The target is a bacterial cupin domain-containing protein.

Target sequence: MSERDVFPDFIRALPMVDSPLASLRGWMLQTGQALAMFYEIPDGVDVPEHAHGAQWGVVLEGSIDFTIGGETRTYGRGDAYFVPDDVAHSAVIHPGYVGIDVFADADRYRPREED

Starting nanobody, numbered sequentially rather than by an antibody scheme: QVQLVESGGGLVQAGGSLRLSCAVSGRTSIIRAYGWFRQAPGKEREFVAGIDWNSGSTYVADSAKGRFTISRDNAKNSVYLQMDSLKPEDTALYYCAASKYTIGYYVSVEGAYNYWGQGTQVTVSS

The predicted pose of the binder on its target:
């Protein structure tokens, strides 16, 4: 592991989210109670307004402009954010983003299936 | 092997409402998400609204916030876009799209969708 890799090999060995985009990588630690997602999003992405069960996250590299309940804030390296249950939110994820999101909805995403 | 056919478009006065329908047929069991996109003349196709099958979460573009609602009816294999408080800027060809991927951060990304309808025209007069 290089000193610039955020996630070590044992995290990168977790099941990957079933994503249509090779540039959006997510490794999944899924339990019966919660889902942790380890994200690398080198090209960034705009996430439209939506709502779901509670979500907590932390920015490890890059930044995200997060609008939660109508209030917009920029979160950078080391900042954490919390989206309460059923609160409307949207995001602008800037290129180079690396972060961790934890979802109270344990089945929010599915892993990539073999074939 | 999944086919999408849009209907419900037409001419409507500003401030009016329309309900678009998307009839979905074929191997619908593989579909994880649906989206509505639109393309105005001379512009790139843009995301309007989406729905994630697994979580039931709905997503809406800023331009449609508070005015448009996406929904589905599993019994009729149909996806709907209810459009209220229509503006002339909403004039566009509206496409229904479906994805075999669980949507999330890429719900607004055109390339995430595998199957597309032919579109239905919505024209909003001032």
């Amino acid at each position: 592991m290089s000193e610039r890799d955020v996630f070590p090999d044992f995290i990168r060995a977790l099941p990957m989210v079933d994503s249509p985009l090779a540039s959006l990588r997510g490794w999944m630690l899924q339990t019966g109670q919660a889902l942790a997602m380890f994200y690398e999003i080198p090209d960034g992405v705009d996430v439209p307004e939506h709502a779901h069960g509670a979500q907590w996250g932390v920015v490890l590299e890059g930044s995200i402009d997060f609008t939660i309940g109508g209030e917009t804030r920029t979160y950078g390296r080391g900042d954490a954010y919390f989206v309460p249950d059923d609160v409307a939110h949207s995001a602008v994820i800037h290129p180079g983003y690396v972060g961790i999101d934890v979802f109270a909805d344990a089945d929010r995403y599915r892993p990539r299936e073999e074939d | 092997q999944v086919q999408l056919v849009e209907s419900g478009g037409g001419l409507v006065q500003a401030g009016g409402s329309l309900r678009l329908s998307c009839a979905v047929s074929g191997r619908t069991s593989i579909i994880r998400a649906y989206g509505w996109f639109r393309q105005a003349p001379g512009k790139e196709r843009e995301f309007v609204a989406g729905i994630d099958w697994n979580s039931g979460s709905t997503y809406v573009a800023d331009s449609a916030k508070g005015r448009f609602t996406i929904s589905r009816d599993n019994a009729k294999n149909s996806v709907y876009l209810q459009m209220d408080s229509l503006k002339p800027e909403d004039t566009a060809l509206y496409y229904c799209a479906a994805s075999k991927y669980t949507i999330g951060y890429y719900v607004s990304v055109e390339g995430a969708y595998n199957y597309w309808g032919q579109g239905t025209q919505v024209t909003v007069s001032s």

All structures and binding outcomes described here are computed, not measured.

## Mutant 1: T102Y

T102Y in CDR3 ranks worse than the starting design, which remains the running best. The original threonine rests against target Y109, whereas the mutant cannot be placed reliably on the target. A tyrosine ring may be too bulky here, but no modelled contacts confirm this.

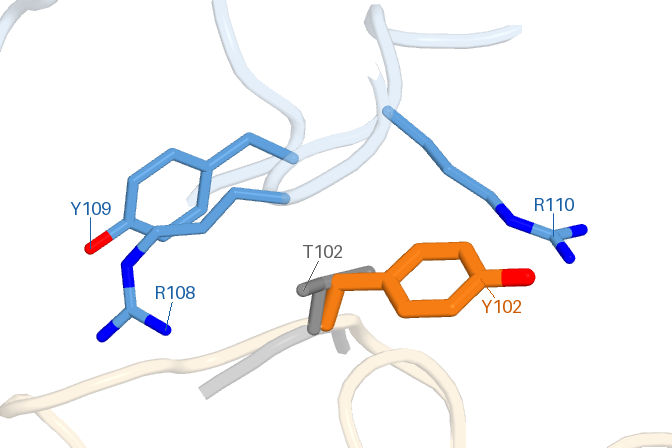
T102Y overlaid on the earlier design's pose, with the old side chain gray, the new one orange and target R108, Y109 and R110 blue. Here and below, any dashes link polar atoms that lie close in one sampled model; only those that persist from model to model count as bonds in the text.

## Mutant 2: I103V/Y106W

I103V/Y106W in CDR3 is predicted to improve binding and becomes the running best. Binder W106 keeps the tyrosine's contacts with target P20, L21 and L24 and also reaches S19 and Y109. Binder V103 grazes target R108 and Y109, where isoleucine has no steady contact. The larger indole plausibly covers this mostly nonpolar patch more fully, although neither replacement is tested alone.

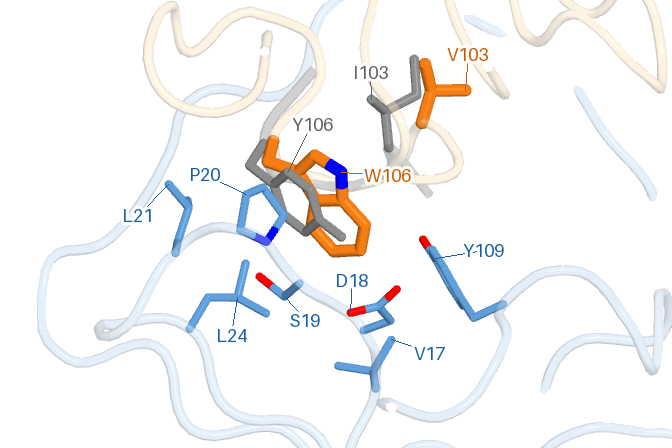
Y106W and I103V with target V17, D18, S19, P20, L21, L24 and Y109.

## Mutant 3: Y59T/G111F

With Y59T/G111F, computed binding goes down sharply, and the running best stands. Binder Y59 in CDR2 lies against target H50 and hydrogen bonds to R108, while G111 in CDR3 has no stable target contact. The mutant yields no dependable complex. Threonine is probably too short to stand in for the tyrosine, and phenylalanine could separately disturb the CDR3 loop.

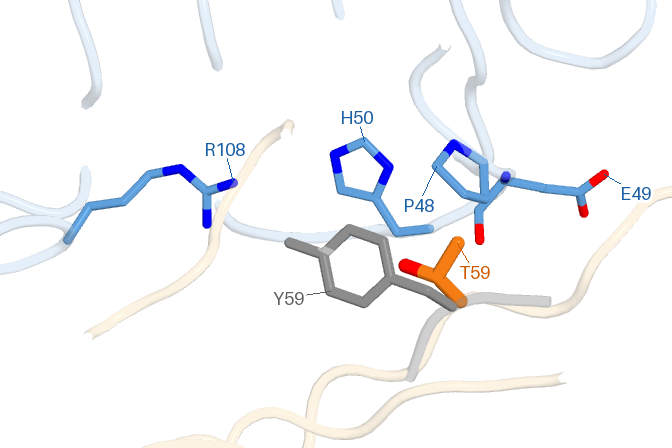
Y59T overlaid on the earlier pose, beside target P48, E49, H50 and R108.

## Mutant 4: Y101I/V103Q

Y101I/V103Q in CDR3 gives a large predicted loss and is dropped. In the running best, Y101 lies along target D18, S19 and P20, and V103 only brushes target R108 and Y109. The mutant's placement is uncertain. Losing a flat ring against the proline-containing loop is a reasonable explanation, but the glutamine may contribute.

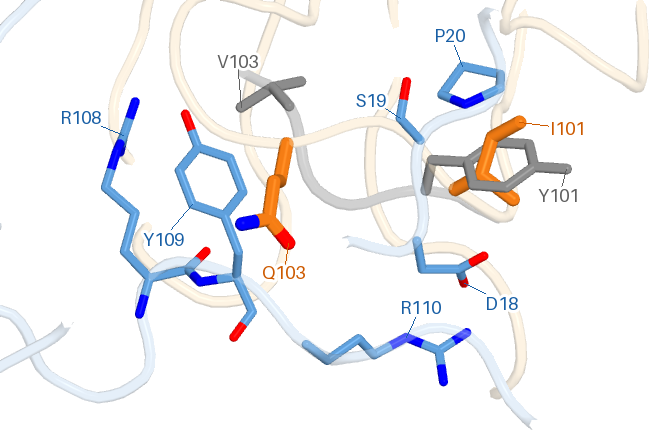
Y101I and V103Q superimposed on the earlier pose, with target D18 to P20 and R108 to R110.

## Mutant 5: T58D/Y101W/G104F

T58D/Y101W/G104F ranks far worse than the running best and is discarded. Beforehand, binder T58 lightly touches target E49, H50 and A51, binder Y101 covers target D18 to P20, and binder G104 skims target Y109. No reliable arrangement emerges afterwards. Repulsion between the new aspartate and target E49 is possible, as is crowding by either enlarged side chain.

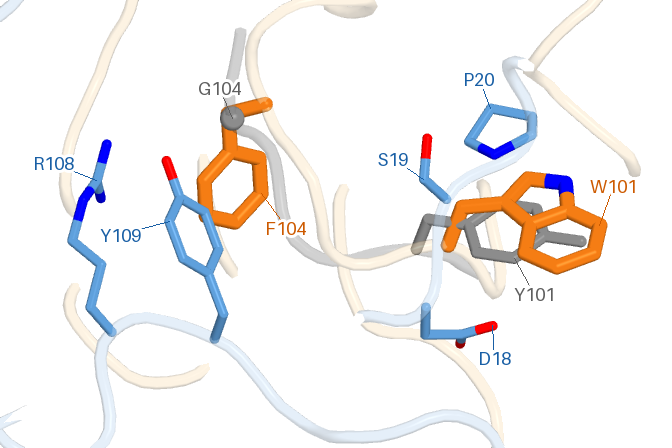
Y101W and G104F near target D18, S19, P20, R108 and Y109.

## Mutant 6: S108T

S108T in CDR3 is predicted to weaken binding greatly, so serine is kept. That serine hydrogen bonds to the backbone of target D46 and sits against P48. Threonine retains a hydroxyl, yet the mutant has no well-defined binding mode. This suggests that the site has little room for an extra methyl group, or that branching misdirects the hydroxyl.

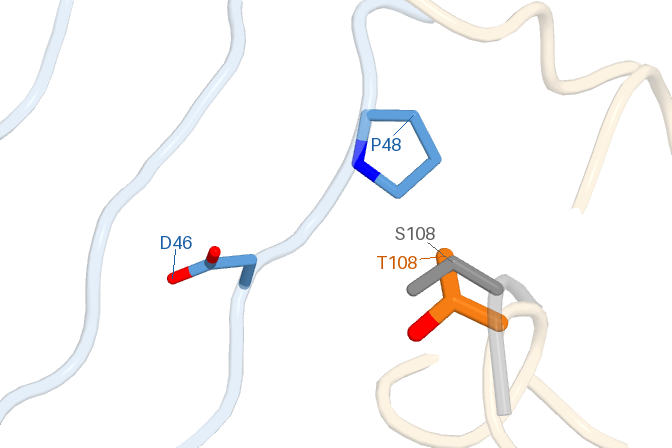
S108T beside target D46 and P48.

## Mutant 7: Y101R/V109F/A112I

Computed binding falls steeply with Y101R/V109F/A112I, and none of these replacements is retained. All three original CDR3 residues meet one target loop: Y101 at D18 to P20, V109 at L21 and A112 at P20. The mutant cannot be positioned with confidence. Arginine could in principle pair with target D18, but removing the ring while enlarging two other side chains may spoil the fit.

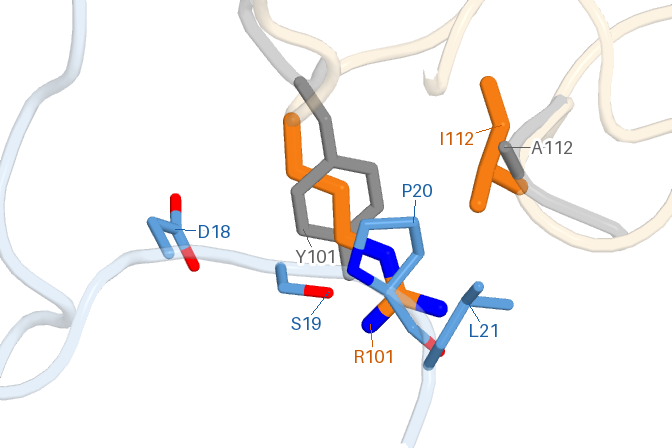
Y101R and A112I laid onto the earlier pose, with target D18, S19, P20 and L21.

## Mutant 8: Y105M

Y105M in CDR3 brings a large predicted gain and becomes the running best. The tyrosine sits among target Y39, I41, V47 and I93 and hydrogen bonds to target Q55 and D101. Methionine gives up those bonds and the I93 contact, keeps the others, and adds target V45 and a hydrogen bond from its own backbone to target Y109. A flexible, nonpolar chain appears to suit this hydrophobic pocket better than a rigid ring, whose buried hydrogen bonds may not repay the cost of shedding water.

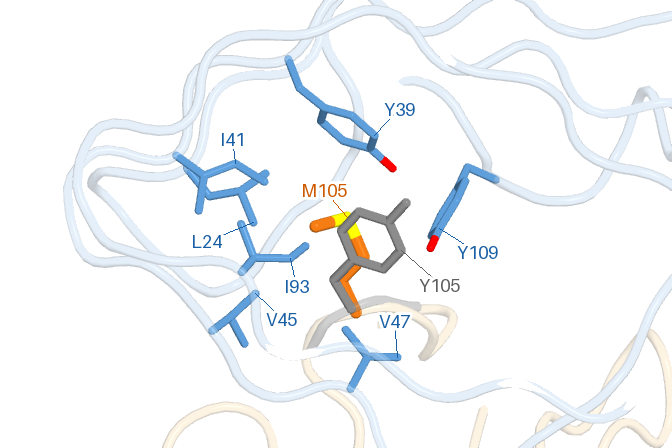
Y105M among target L24, Y39, I41, V45, V47, I93 and Y109.

## Mutant 9: Y101W/M105L/V107L

Y101W/M105L/V107L is predicted to impair binding severely, leaving the running best unchanged. It alters three CDR3 contacts at once: Y101 on target D18 to P20, M105 in the hydrophobic pocket and V107 on target P48. No trustworthy complex results. Each replacement preserves chemical class, so shape probably matters, although the responsible position cannot be identified.

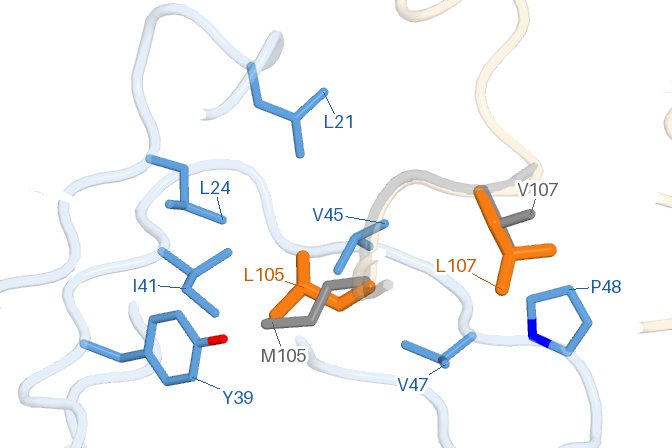
M105L and V107L with target L21, L24, Y39, I41, V45, V47 and P48.

## Mutant 10: S55G/S57W/M105I

S55G/S57W/M105I ranks better, and all three replacements are carried forward. In CDR2, S57 only grazes target A51, whereas W57 lies against target H52, D105, D107 and R108. Binder I105 trades target I41 for L24 while keeping Y39, V45, V47 and the backbone hydrogen bond to Y109. Binder position 55 makes no steady contact in either form, and W106 loses a contact with target D18. The added tryptophan surface is a plausible source of the gain, but its effect is not isolated.

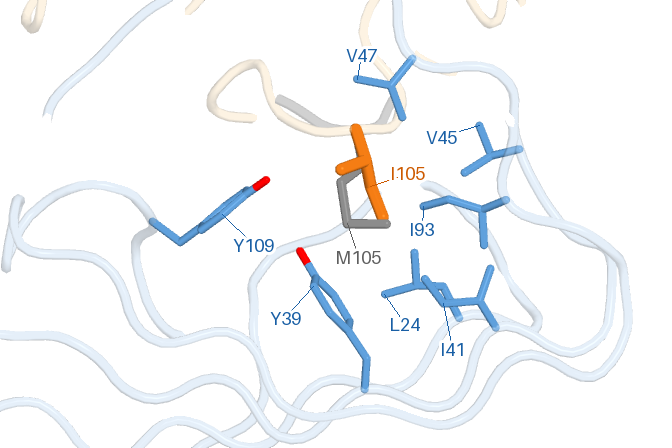
M105I among target L24, Y39, I41, V45, V47, I93 and Y109.

## Mutant 11: W57Y/Y59T

W57Y/Y59T in CDR2 produces a large predicted loss and is set aside. In the running best, both residues engage target R108, with W57 also meeting target H52, D105 and D107, and Y59 meeting target H50. The mutant's position on the target is unresolved. Shrinking both side chains may remove much of this support, and although Y59T also appears in mutant 3, neither case tests it alone.

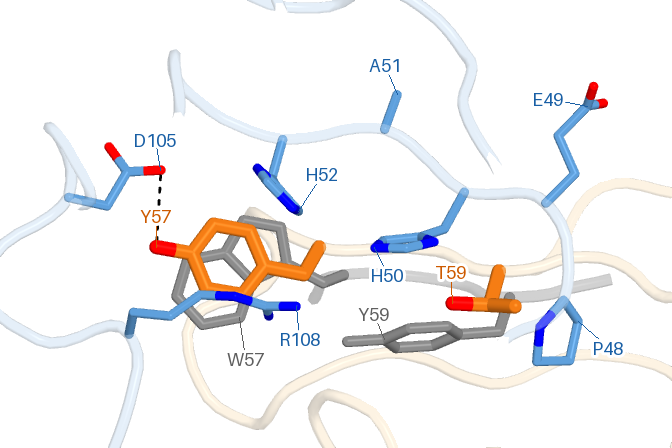
W57Y and Y59T near target P48 to H52, D105 and R108.

## Mutant 12: Y59F/T102V

With Y59F/T102V, computed binding goes down markedly, and the pair is not kept. Binder F59 still meets target H50 but lacks the hydroxyl that bonds to R108, and binder W57 loses target D107. Meanwhile, binder V102 contacts target R110 more fully than threonine does, and the V103 backbone gains a hydrogen bond to target R108. The loss despite these additions points to the Y59 hydroxyl, though T102V may share responsibility.

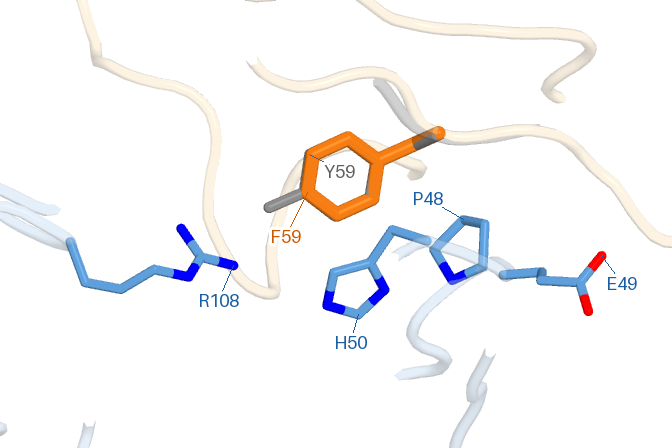
Y59F beside target P48, E49, H50 and R108.

## Mutant 13: I105F

I105F is predicted to weaken binding, so isoleucine stays. Phenylalanine keeps the contacts with target L24, Y39, V45 and V47 and adds packing against I41 and Y109, but its backbone no longer hydrogen bonds to Y109. The starting tyrosine also lacks that bond. An aromatic ring may therefore fill the pocket at the expense of a favorable backbone position.

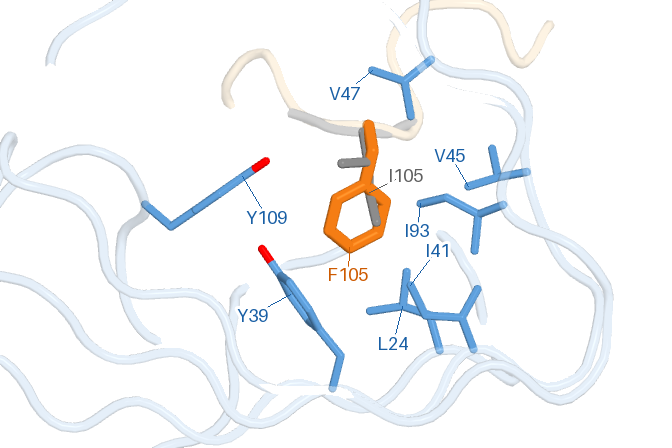
I105F among target L24, Y39, I41, V45, V47, I93 and Y109.

## Mutant 14: R32K/G104K/A112S

R32K/G104K/A112S ranks far worse, and the running best holds. Binder R32 in CDR1 lies near the like-charged target R110, binder G104 skims target R108 and Y109, and binder A112 rests on target P20. The mutant gives no convincing complex. K32 preserves the positive charge, K104 could add bulk and repulsion near target R108, and S112 puts a hydroxyl at a nonpolar contact, but their effects cannot be separated.

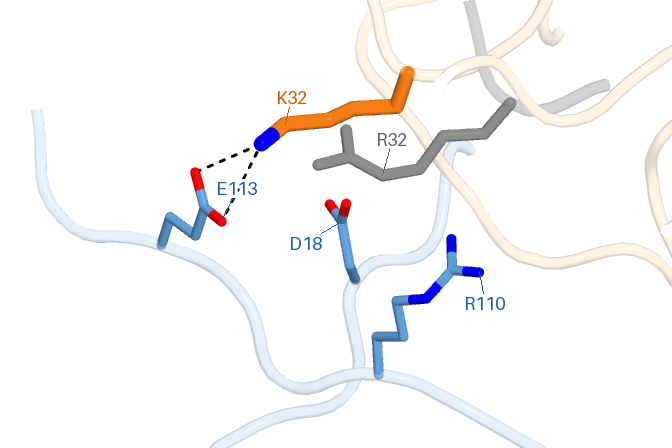
R32K with target D18, R110 and E113.

## Mutant 15: T58F/Y101V/G104A

T58F/Y101V/G104A is predicted to impair binding greatly and is dropped. Binder F58, like threonine, only brushes target E49 to A51. V101 keeps target D18 and P20 but loses S19, and A104 presses on target Y109, which glycine merely grazes. Binder I105 also loses target V45 and its backbone hydrogen bond to Y109. The added methyl at 104 may displace its neighbor, with the smaller residue at 101 a possible further cost.

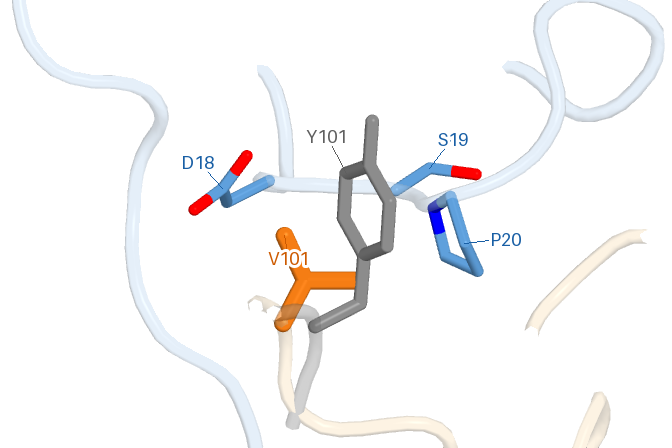
Y101V beside target D18, S19 and P20.

## Mutant 16: G104S/I105L

G104S/I105L gives a predicted loss and is not adopted. Binder S104 sits against target Y109, replacing glycine's light contact with R108 and Y109. L105 retains only target Y39, losing L24, V45, V47 and the backbone hydrogen bond. As in mutant 15, a side chain at 104 accompanies poorer seating of residue 105, although leucine's own shape could also be the cause.

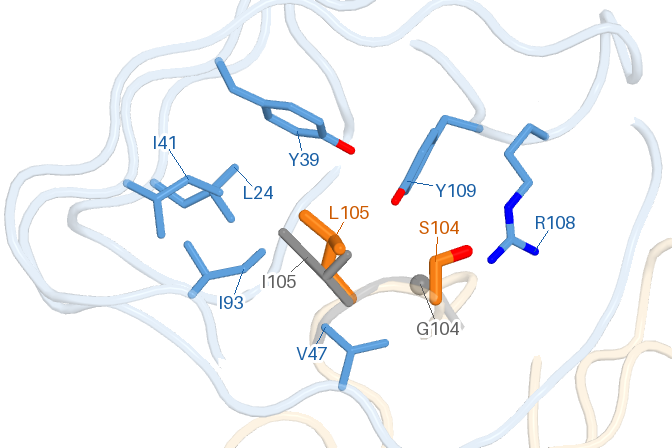
I105L and G104S with target L24, Y39, I41, V47, I93, R108 and Y109.

## Mutant 17: G104V

With G104V, computed binding drops sharply, and glycine is retained. The glycine lies just within reach of target R108 and Y109, while the valine mutant cannot be placed reliably. This single replacement supports the inference that position 104 needs glycine's small size or backbone freedom, consistent with the losses in mutants carrying phenylalanine, lysine, alanine or serine there.

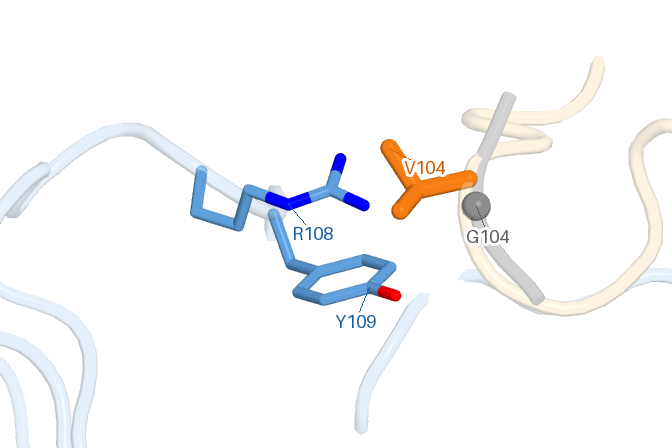
G104V overlaid on the earlier pose, beside target R108 and Y109.

## Final design

The overall best is mutant 10, which carries S55G/S57W/I103V/Y105I/Y106W relative to the start. It ranks far better than the starting nanobody, and its interface is predicted with confidence.

Final sequence: QVQLVESGGGLVQAGGSLRLSCAVSGRTSIIRAYGWFRQAPGKEREFVAGIDWNGGWTYVADSAKGRFTISRDNAKNSVYLQMDSLKPEDTALYYCAASKYTVGIWVSVEGAYNYWGQGTQVTVSS

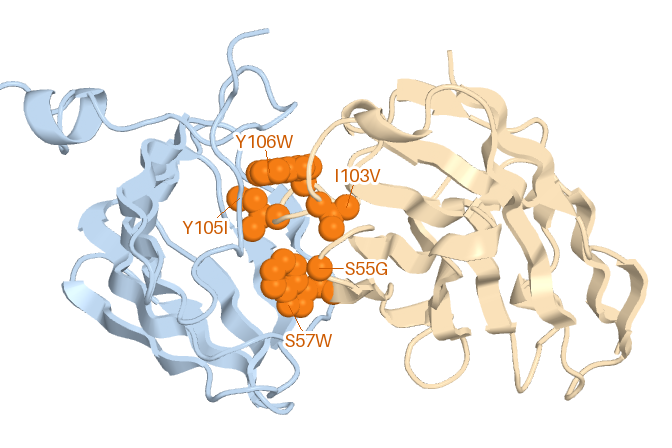
The whole final complex, with the target pale blue, the binder pale orange and side chains that differ from the start as orange spheres.

## What the predictions favor

The predictions favor a nonpolar, nonaromatic residue at binder position 105, methionine or isoleucine, seated against target Y39, V45 and V47 with its backbone bonded to target Y109. Beside it they favor glycine at 104 and tryptophan at 106, which spans target S19 to L21, L24 and Y109. Binder Y101, V109 and A112 complete the cover of the target's D18 to L21 loop.

On the target's D46 to H52 stretch, the favored design sets a small hydrogen-bonding S108 against the D46 backbone, nonpolar F47 and V107 against P48, and a K65 salt bridge and V60 backbone bond at E49. In CDR2, aromatic W57 and Y59 meet target H52 and H50 respectively, and both engage R108, the tyrosine through a hydrogen bond. Support for W57, Y59, Y101 and W106 comes from combined replacements, and the framework contacts are untested.

The predictions argue against a side chain at binder position 104, an aromatic ring at 105, tyrosine at 102 and threonine at 108, and every mutant that replaces Y59 or Y101 ranks far worse. Added bulk appears useful only where it reaches more target surface while preserving the fit of the neighboring loop.